# Fitting a helical minibinder to an IPExxxVDY family protein

Exposed acids and aromatic rings lay side by side at this site on an IPExxxVDY family protein from Pasteurellaceae. Such a surface poses a chemical problem: covering nonpolar groups is favorable, but taking water away from nearby carboxylates is costly unless they find new partners.

Target sequence: MKKFVGDINIFLNALGEKQGSNLILKAISIVATDFEVEYFECDNIQHTYFHFFKRGVDFVFSKNNDSEFLESIFFYVNKYNNEYYEYPFLEQLFLELDNKFTQNDLIVKFGKPEAYSDNWIRYSINNKYVHFEFNELKELSQITLFIK

Starting minibinder, with three helices: QERRFYRRIQFFARFMARRLLRRNDDDDDDLDEDEIRAIIRRFLRNNLGGDGDDEELVDFIFYEVQIYRRIYQ

Backbone model:
Amino acid sequence: MKKFVGDINIFLNALGEKQGSNLILKAISIVATDFEVEYFECDNIQHTYFHFFKRGVDFVFSKNNDSEFLESIFFYVNKYNNEYYEYPFLEQLFLELDNKFTQNDLIVKFGKPEAYSDNWIRYSINNKYVHFEFNELKELSQITLFIK
Amino acid sequence: QERRFYRRIQFFARFMARRLLRRNDDDDDDLDEDEIRAIIRRFLRNNLGGDGDDEELVDFIFYEVQIYRRIYQ
Repeated sequence: MKKFVGDINIFLNALGEKQGSNLILKAISIVATDFEVEYFECDNIQHTYFHFFKRGVDFVFSKNNDSEFLESIFFYVNKYNNEYYEYPFLEQLFLELDNKFTQNDLIVKFGKPEAYSDNWIRYSINNKYVHFEFNELKELSQITLFIK
Repeated sequence: QERRFYRRIQFFARFMARRLLRRNDDDDDDLDEDEIRAIIRRFLRNNLGGDGDDEELVDFIFYEVQIYRRIYQ
């Protein structure tokens, strides 16, 4: 698999970091200057969401012992959800794709994915994951960055 | 209001999908479909003010859980 180029590396570096770290602050600054915070709890397990509704982004933090770490980042692209606008900086996110995001475009540029199906492709880098989701028209609809 | 309702479903679906992945890794107990649906009904009653007997809504949430499971697996 070839190396990613663009803002993607800033977001990947932020994964696993504690809330408030400089790496997360750098990632936030690419997206917007403000966000809404929402808390979710189920079965005594807590998540914190940073919602960037006007930029099509969610940061999801999971609590591990005494600290919250950035577990995943969601980028909403061509997704029919009235709450979020589309992420506007896809070209800067993956510079080498030149805004070409079909499944074939990804395979040509980045090589064989770690896992795939008809409607998604996933890549793995140092135990971090980049998941590309496609709609019924084969258009990119969502990118998810996460750690397991 | 409707947007908030669906957002809370997405939070639950993501949470549940990750929980199911971790339980499989521990090799303790696998939750079957009926157990997952029971948890969904409990979530609806306790967190969304919904009727846990709305089987169409339970089915929708179960489907959403399966979507996020494929992302994390």

All structures and effects on binding described here were computed, and none was tested by experiment. Each candidate was made from the running best, initially the starting design, and compared with it.

## The binder's tail and first helix

The first candidate, Q73W, came out about level in the prediction. This last residue of the binder had hydrogen-bonded through its backbone to target R122 and K148, and with tryptophan only the R122 bond remained. The side chain probably mattered little to these backbone contacts, and the mutation was not kept.

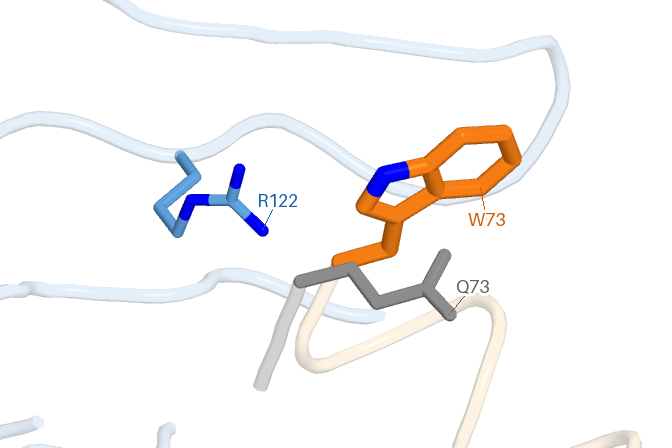
Q73W is shown beside target R122, with the old side chain in gray, the new one in orange and the target in blue. Here and below, any dashes link polar atoms that lie close in one sampled model; the text follows the consensus of the predictions, so the two can differ.

F15Y was predicted to improve binding. In helix 1, the phenylalanine had lain against target F40, C42, D43, I45 and H47. Tyrosine still covered C42, I45 and H47 and made a hydrogen bond to D43, which also gained a salt bridge from binder R42. The hydroxyl may have made an aromatic ring a better neighbor for that acid. This candidate became the running best.

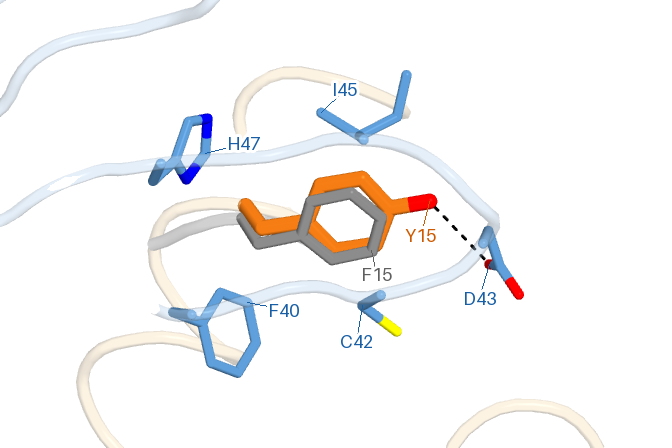
F15Y is shown among target F40, C42, D43, I45 and H47.

R4H with F12L came out far behind in the prediction. Binder R4 had only grazed target E38, while binder F12 had rested on target C42. The mutant could not be placed reliably on the target, so there were no new contacts to interpret, and neither mutation could be singled out.

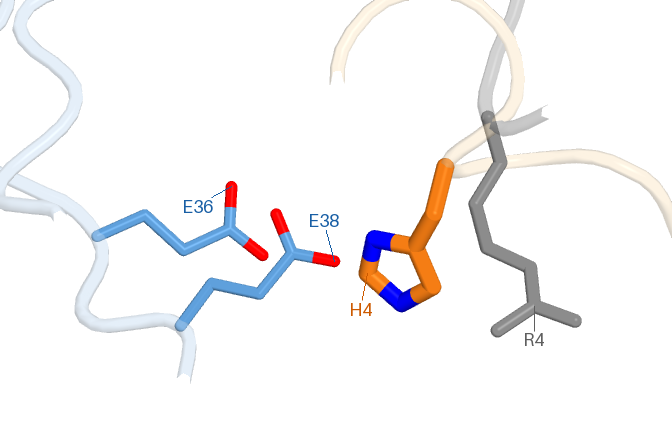
R4H is shown near target E36 and E38.

The candidate carrying R18L and Y72F was expected to be a much weaker binder. Binder R18 had formed a salt bridge with target E71 and a hydrogen bond to the backbone of target I147, and Y72 in helix 3 had touched target F146. No dependable bound structure emerged. Leucine can make neither polar interaction, a plausible cause, although the two mutations were not separated.

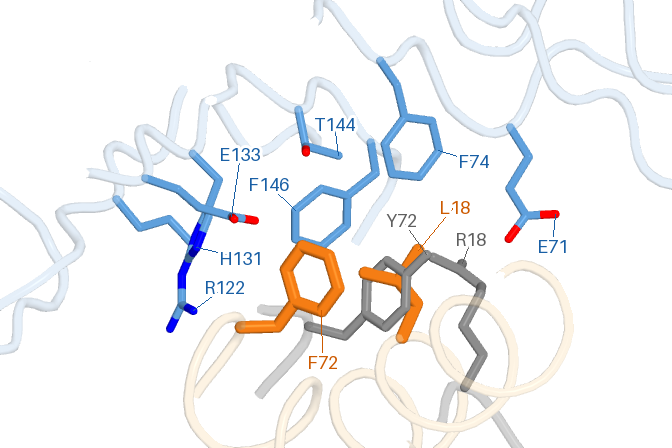
R18L and Y72F are shown with target residues including E71, F74, T144 and F146.

With R7Q and Y72K, the modelled interface deteriorated sharply. Binder R7 had paired with target E38 and E83 and lain along target H51 and F53. Glutamine removed its charge, while lysine put a charge where a ring had met target F146. Either could have been costly, but the mutant's placement was too uncertain to tell.

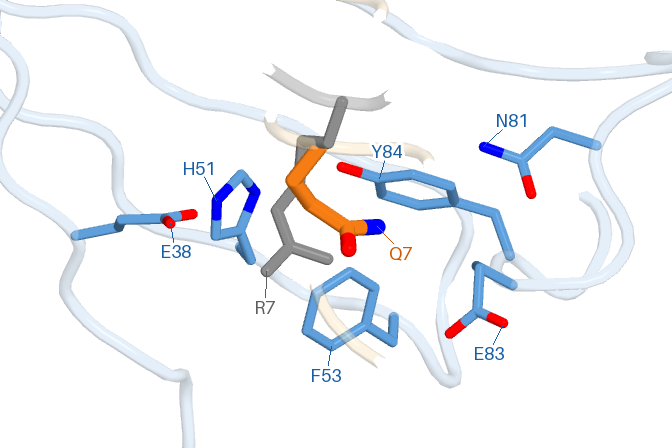
R7Q is shown with target residues including E38, H51, F53 and E83.

## Helix 1 across the target's strands

R4I together with the reversal Y15F was predicted to bind worse. Isoleucine lost the glancing contact with target E38 and found no lasting partner. Phenylalanine covered target F40, C42, I45 and H47 but could not hydrogen-bond to D43, and binder R7 slipped off target H51. This agreed with the earlier preference for tyrosine over phenylalanine, though R4I may have contributed.

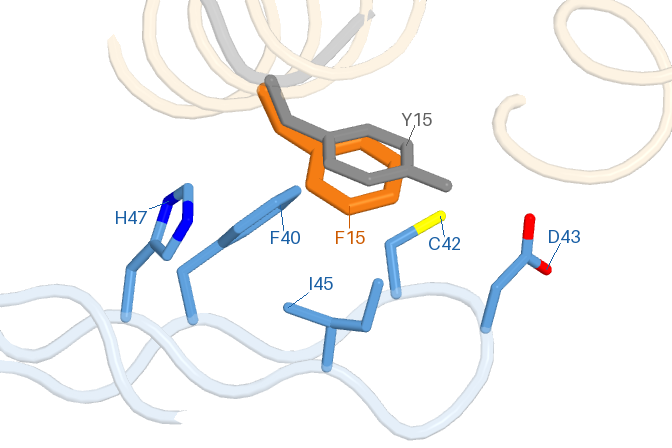
Y15F is shown among target F40, C42, D43, I45 and H47.

The charge reversal R8E was predicted to impair binding. Arginine had made a salt bridge with target E38 and a hydrogen bond to the backbone of target Y39, whereas glutamate merely leaned on target F40. Binder F11 also moved from target E38, Y49 and H51 toward E41, C42 and H47. Repulsion from E38 may thus have displaced the next turn of the helix too.

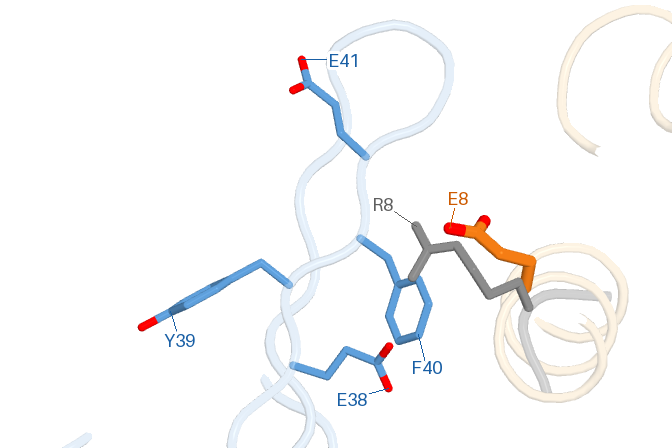
R8E is shown beside target E38, Y39, F40 and E41.

F12H with R14H came out behind in the prediction. Binder position 12 lost its hold on target C42. In the running best, R14 hydrogen-bonded to target Y49 and Y76 and lay against F74; the shorter histidine kept the Y49 bond and touched target V60. The whole binder shifted, breaking the salt bridge between its R7 and target E38, so the cost may have been spread across the interface.

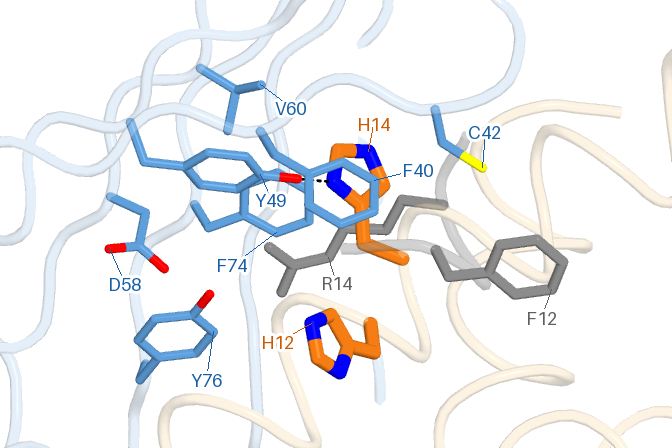
F12H and R14H are shown with target residues including C42, Y49, V60, F74 and Y76.

Combining R14N and R18W gave a candidate predicted to bind far worse. The two arginines had supplied polar links to target Y49, Y76, E71 and the backbone of I147. Asparagine has much less reach, and tryptophan cannot form a salt bridge. These remained possible explanations, since the mutant had no trustworthy position on the target.

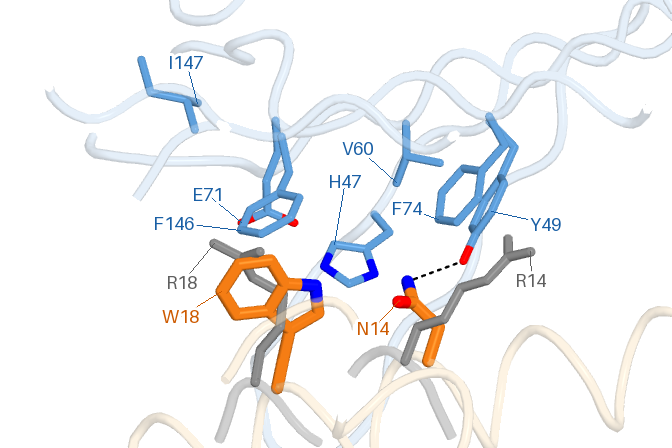
R14N and R18W are shown with target residues including Y49, E71, F74 and I147.

R8K with R14L fell far behind in the prediction. Lysine preserved the charge that had paired with target E38, though with less hydrogen-bonding capacity, and leucine could not replace the bonds to target Y49 and Y76. The arrangement of the complex was unresolved, leaving each mutation's share unknown.

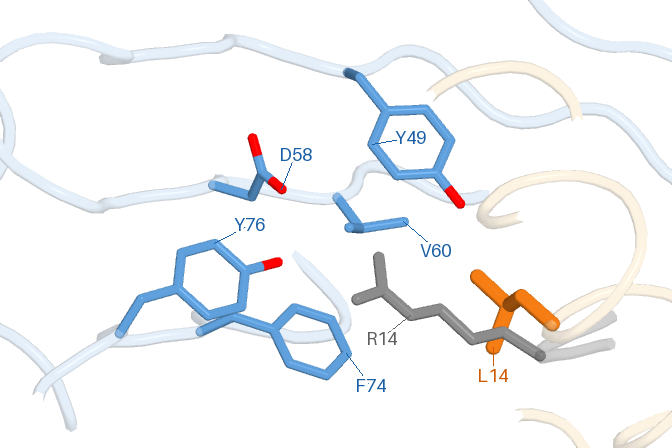
R14L is shown among target Y49, D58, V60, F74 and Y76.

F11L and Y15V made the modelled interface deteriorate. Leucine retained target F40 and Y49 but no longer reached E38 or H51. Valine sat on the patch around target I45 without bonding to D43, and binder R8 and R14 each lost a hydrogen bond. Shrinking two neighboring rings may have loosened the helix's fit. The running best still carried only F15Y.

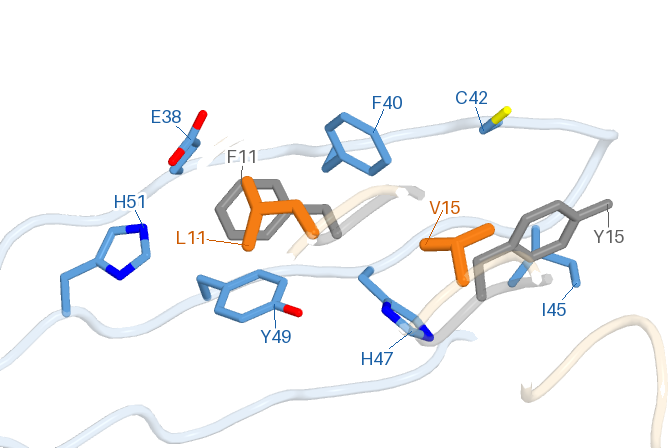
F11L and Y15V are shown with target E38, F40, C42, I45, H47, Y49 and H51.

## The surface around target F74 and F146

R14Y with Y72F came out far ahead in the prediction. Tyrosine gave up arginine's bonds to target Y49 and Y76, settled against target H47, V60, S72 and F74, and hydrogen-bonded to E71 and S72. Binder F72 kept target F146 and added T144. Elsewhere, binder Y68 reached target F74, and binder R8 traded its salt bridge with target E38 for contact with F40.

A ring with a polar tip seemed well matched to a nonpolar surface edged by hydrogen-bond partners. Position 14 changed its contacts more, but neither mutation was tried alone, so the credit belonged to the pair. Both entered the running best.

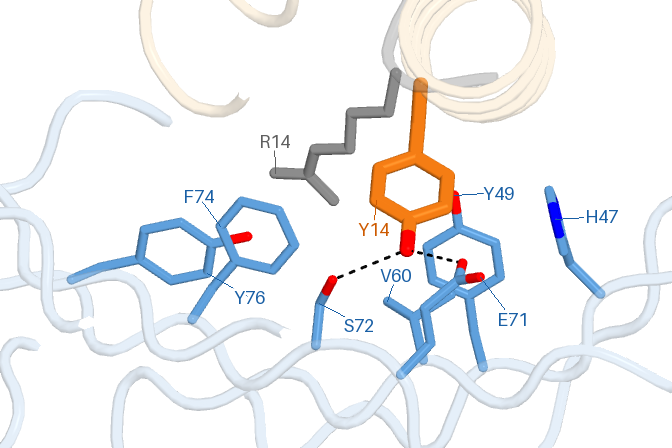
R14Y is shown among target H47, Y49, V60, E71, S72, F74 and Y76.

## The region around target D43

Y15L left predicted binding about the same. Leucine kept target C42 and I45 but gave up F40, H47 and the hydrogen bond to D43, while binder R19 gained contact with I45. The hydrogen bond was apparently dispensable in this setting, perhaps because leucine fitted the nonpolar part of the patch well enough. Tyrosine stayed.

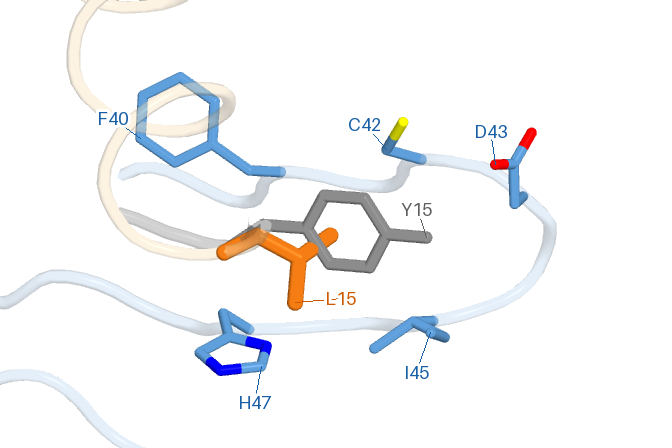
Y15L is shown with target F40, C42, D43, I45 and H47.

R19W with L21H made no clear difference to the prediction. Tryptophan only brushed target I45, and the salt bridges from binder R19 and R42 to target D43 disappeared. Binder position 21 had no persistent contact before or after. Those bridges seemed to offer little net benefit, and neither mutation was kept.

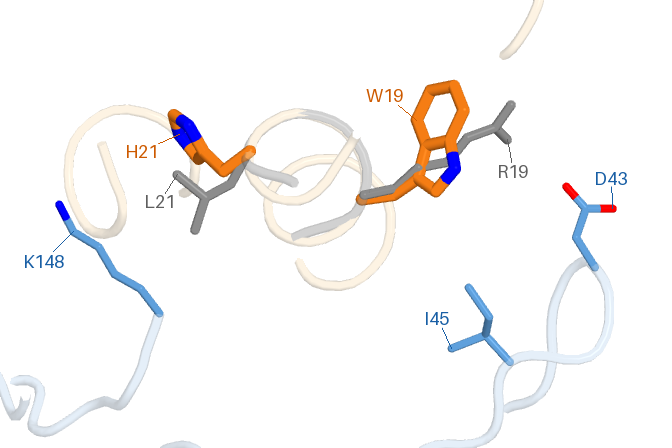
R19W and L21H are shown with target D43, I45 and K148.

The Y15T candidate was expected to be a weaker binder. Threonine touched target F40, I45 and H47 and hydrogen-bonded to H47, but lost C42 and the bond to D43. Binder R7 and F12 also lost contact with target F53 and F40, respectively. Since leucine had been tolerated, threonine was possibly too small, or its branching near the backbone too awkward for a helix.

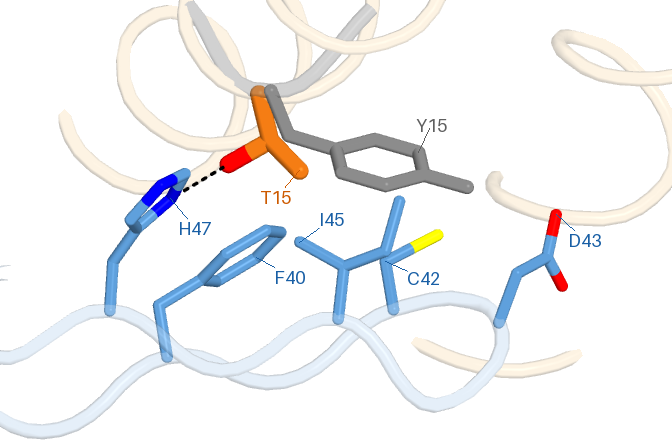
Y15T is shown beside target F40, C42, D43, I45 and H47.

L21K combined with F43L was predicted to impair binding. Binder position 21, previously without a steady partner, now put a positive charge next to target K148. In helix 2, position 43 exchanged ring contact with target F40 for leucine contact with C42. Charge repulsion was a reasonable suspect, although its effect was not isolated.

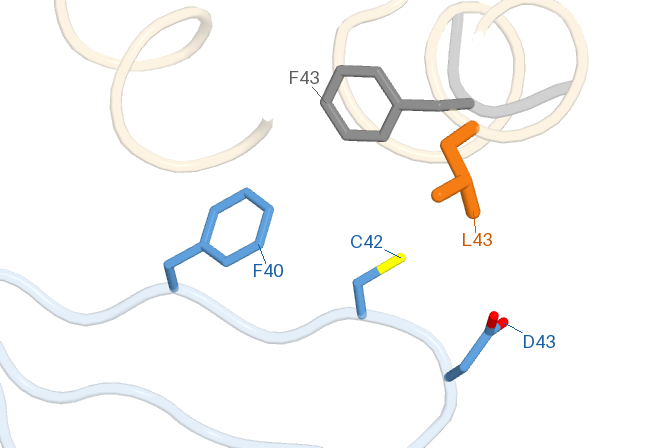
Binder F43L is shown with target F40, C42 and D43.

With R3N and F43K, the modelled interface improved. Asparagine touched target E83, as arginine had. Binder position 43 left target F40, and its lysine lay along C42 and formed a salt bridge with D43, while binder R42 lost its own bridge to that acid. Lysine's hydrocarbon stem and charged tip plausibly suited this boundary, but R3N may also have helped. Both mutations were carried forward.

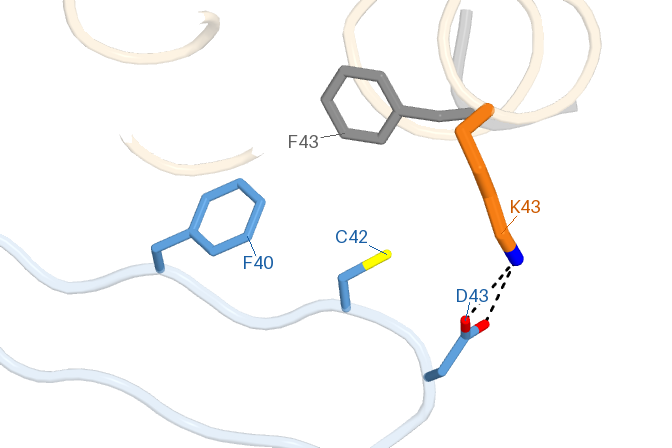
Binder F43K is shown beside target F40, C42 and D43.

## The contacts with target Y49 and F74

F11A with R22K came out roughly even in the prediction. Alanine stayed against target F40 and Y49 but lost E38 and H51, and lysine did not keep the salt bridge that binder R22 had made with target E71. Binder R7 gained a bridge to target E36, which may have compensated, but the contacts did not fully explain why losing a ring cost so little. The running best was unchanged.

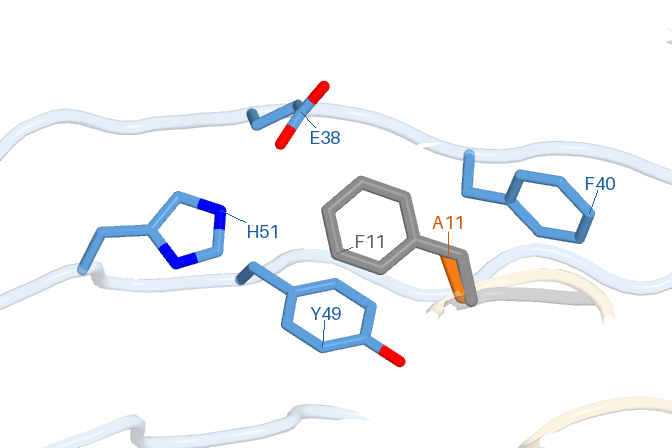
F11A is shown among target E38, F40, Y49 and H51.

M16L with Y68F was predicted to bind about as well as the running best. Neither residue at binder position 16 engaged the target steadily, and either ring at position 68 rested on target F74, suggesting that the hydroxyl added little. These mutations were not adopted.

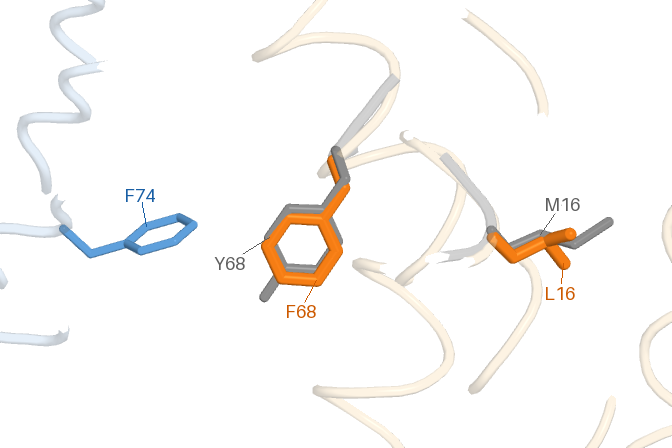
Y68F and M16L are shown with target F74.

## The whole interface

The best design overall carried R3N, R14Y, F15Y, F43K and Y72F. Its interface was modelled with confidence, and it was predicted to bind far better than the starting design.

Final sequence: QENRFYRRIQFFAYYMARRLLRRNDDDDDDLDEDEIRAIIRRKLRNNLGGDGDDEELVDFIFYEVQIYRRIFQ

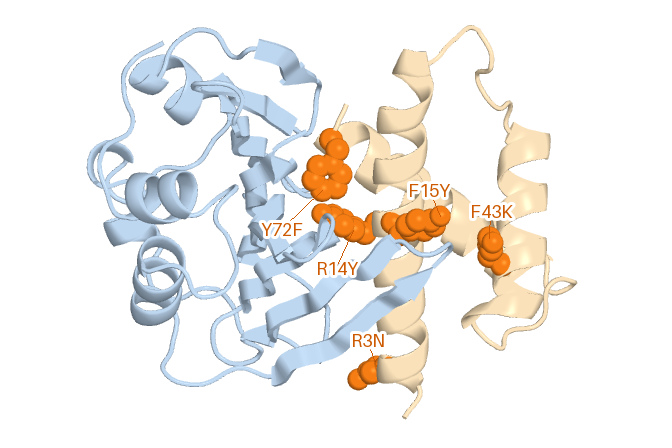
The final complex is shown with the target in pale blue, the binder in pale orange and the side chains that differ from the start as orange spheres.

The predictions favored an interface carried by helix 1, with side chains that offered both nonpolar contact and a polar tip. Tyrosine at binder position 14, introduced with F72, covered target V60 and F74 while bonding to E71 and S72. Position 15 favored tyrosine beside target I45 and D43, with leucine a comparable alternative. In helix 2, lysine at position 43, introduced with N3, spanned target C42 and D43. Helix 3 laid Y68, I71 and F72 over the surface formed by target F74, T144 and F146, while the nearby binder backbone bonded to target R122.

The predictions also favored keeping binder F12 against target C42, R7 and R8 near target E38, and R18 at target E71, although most of that evidence came from paired mutations. Binder positions 11, 19, 22 and 73 appeared more forgiving in at least one setting. The changes to avoid were an acid at position 8 and threonine at 15 and, less certainly, valine at 15, histidine, asparagine or leucine at 14, lysine at 72, and a positive charge facing target K148.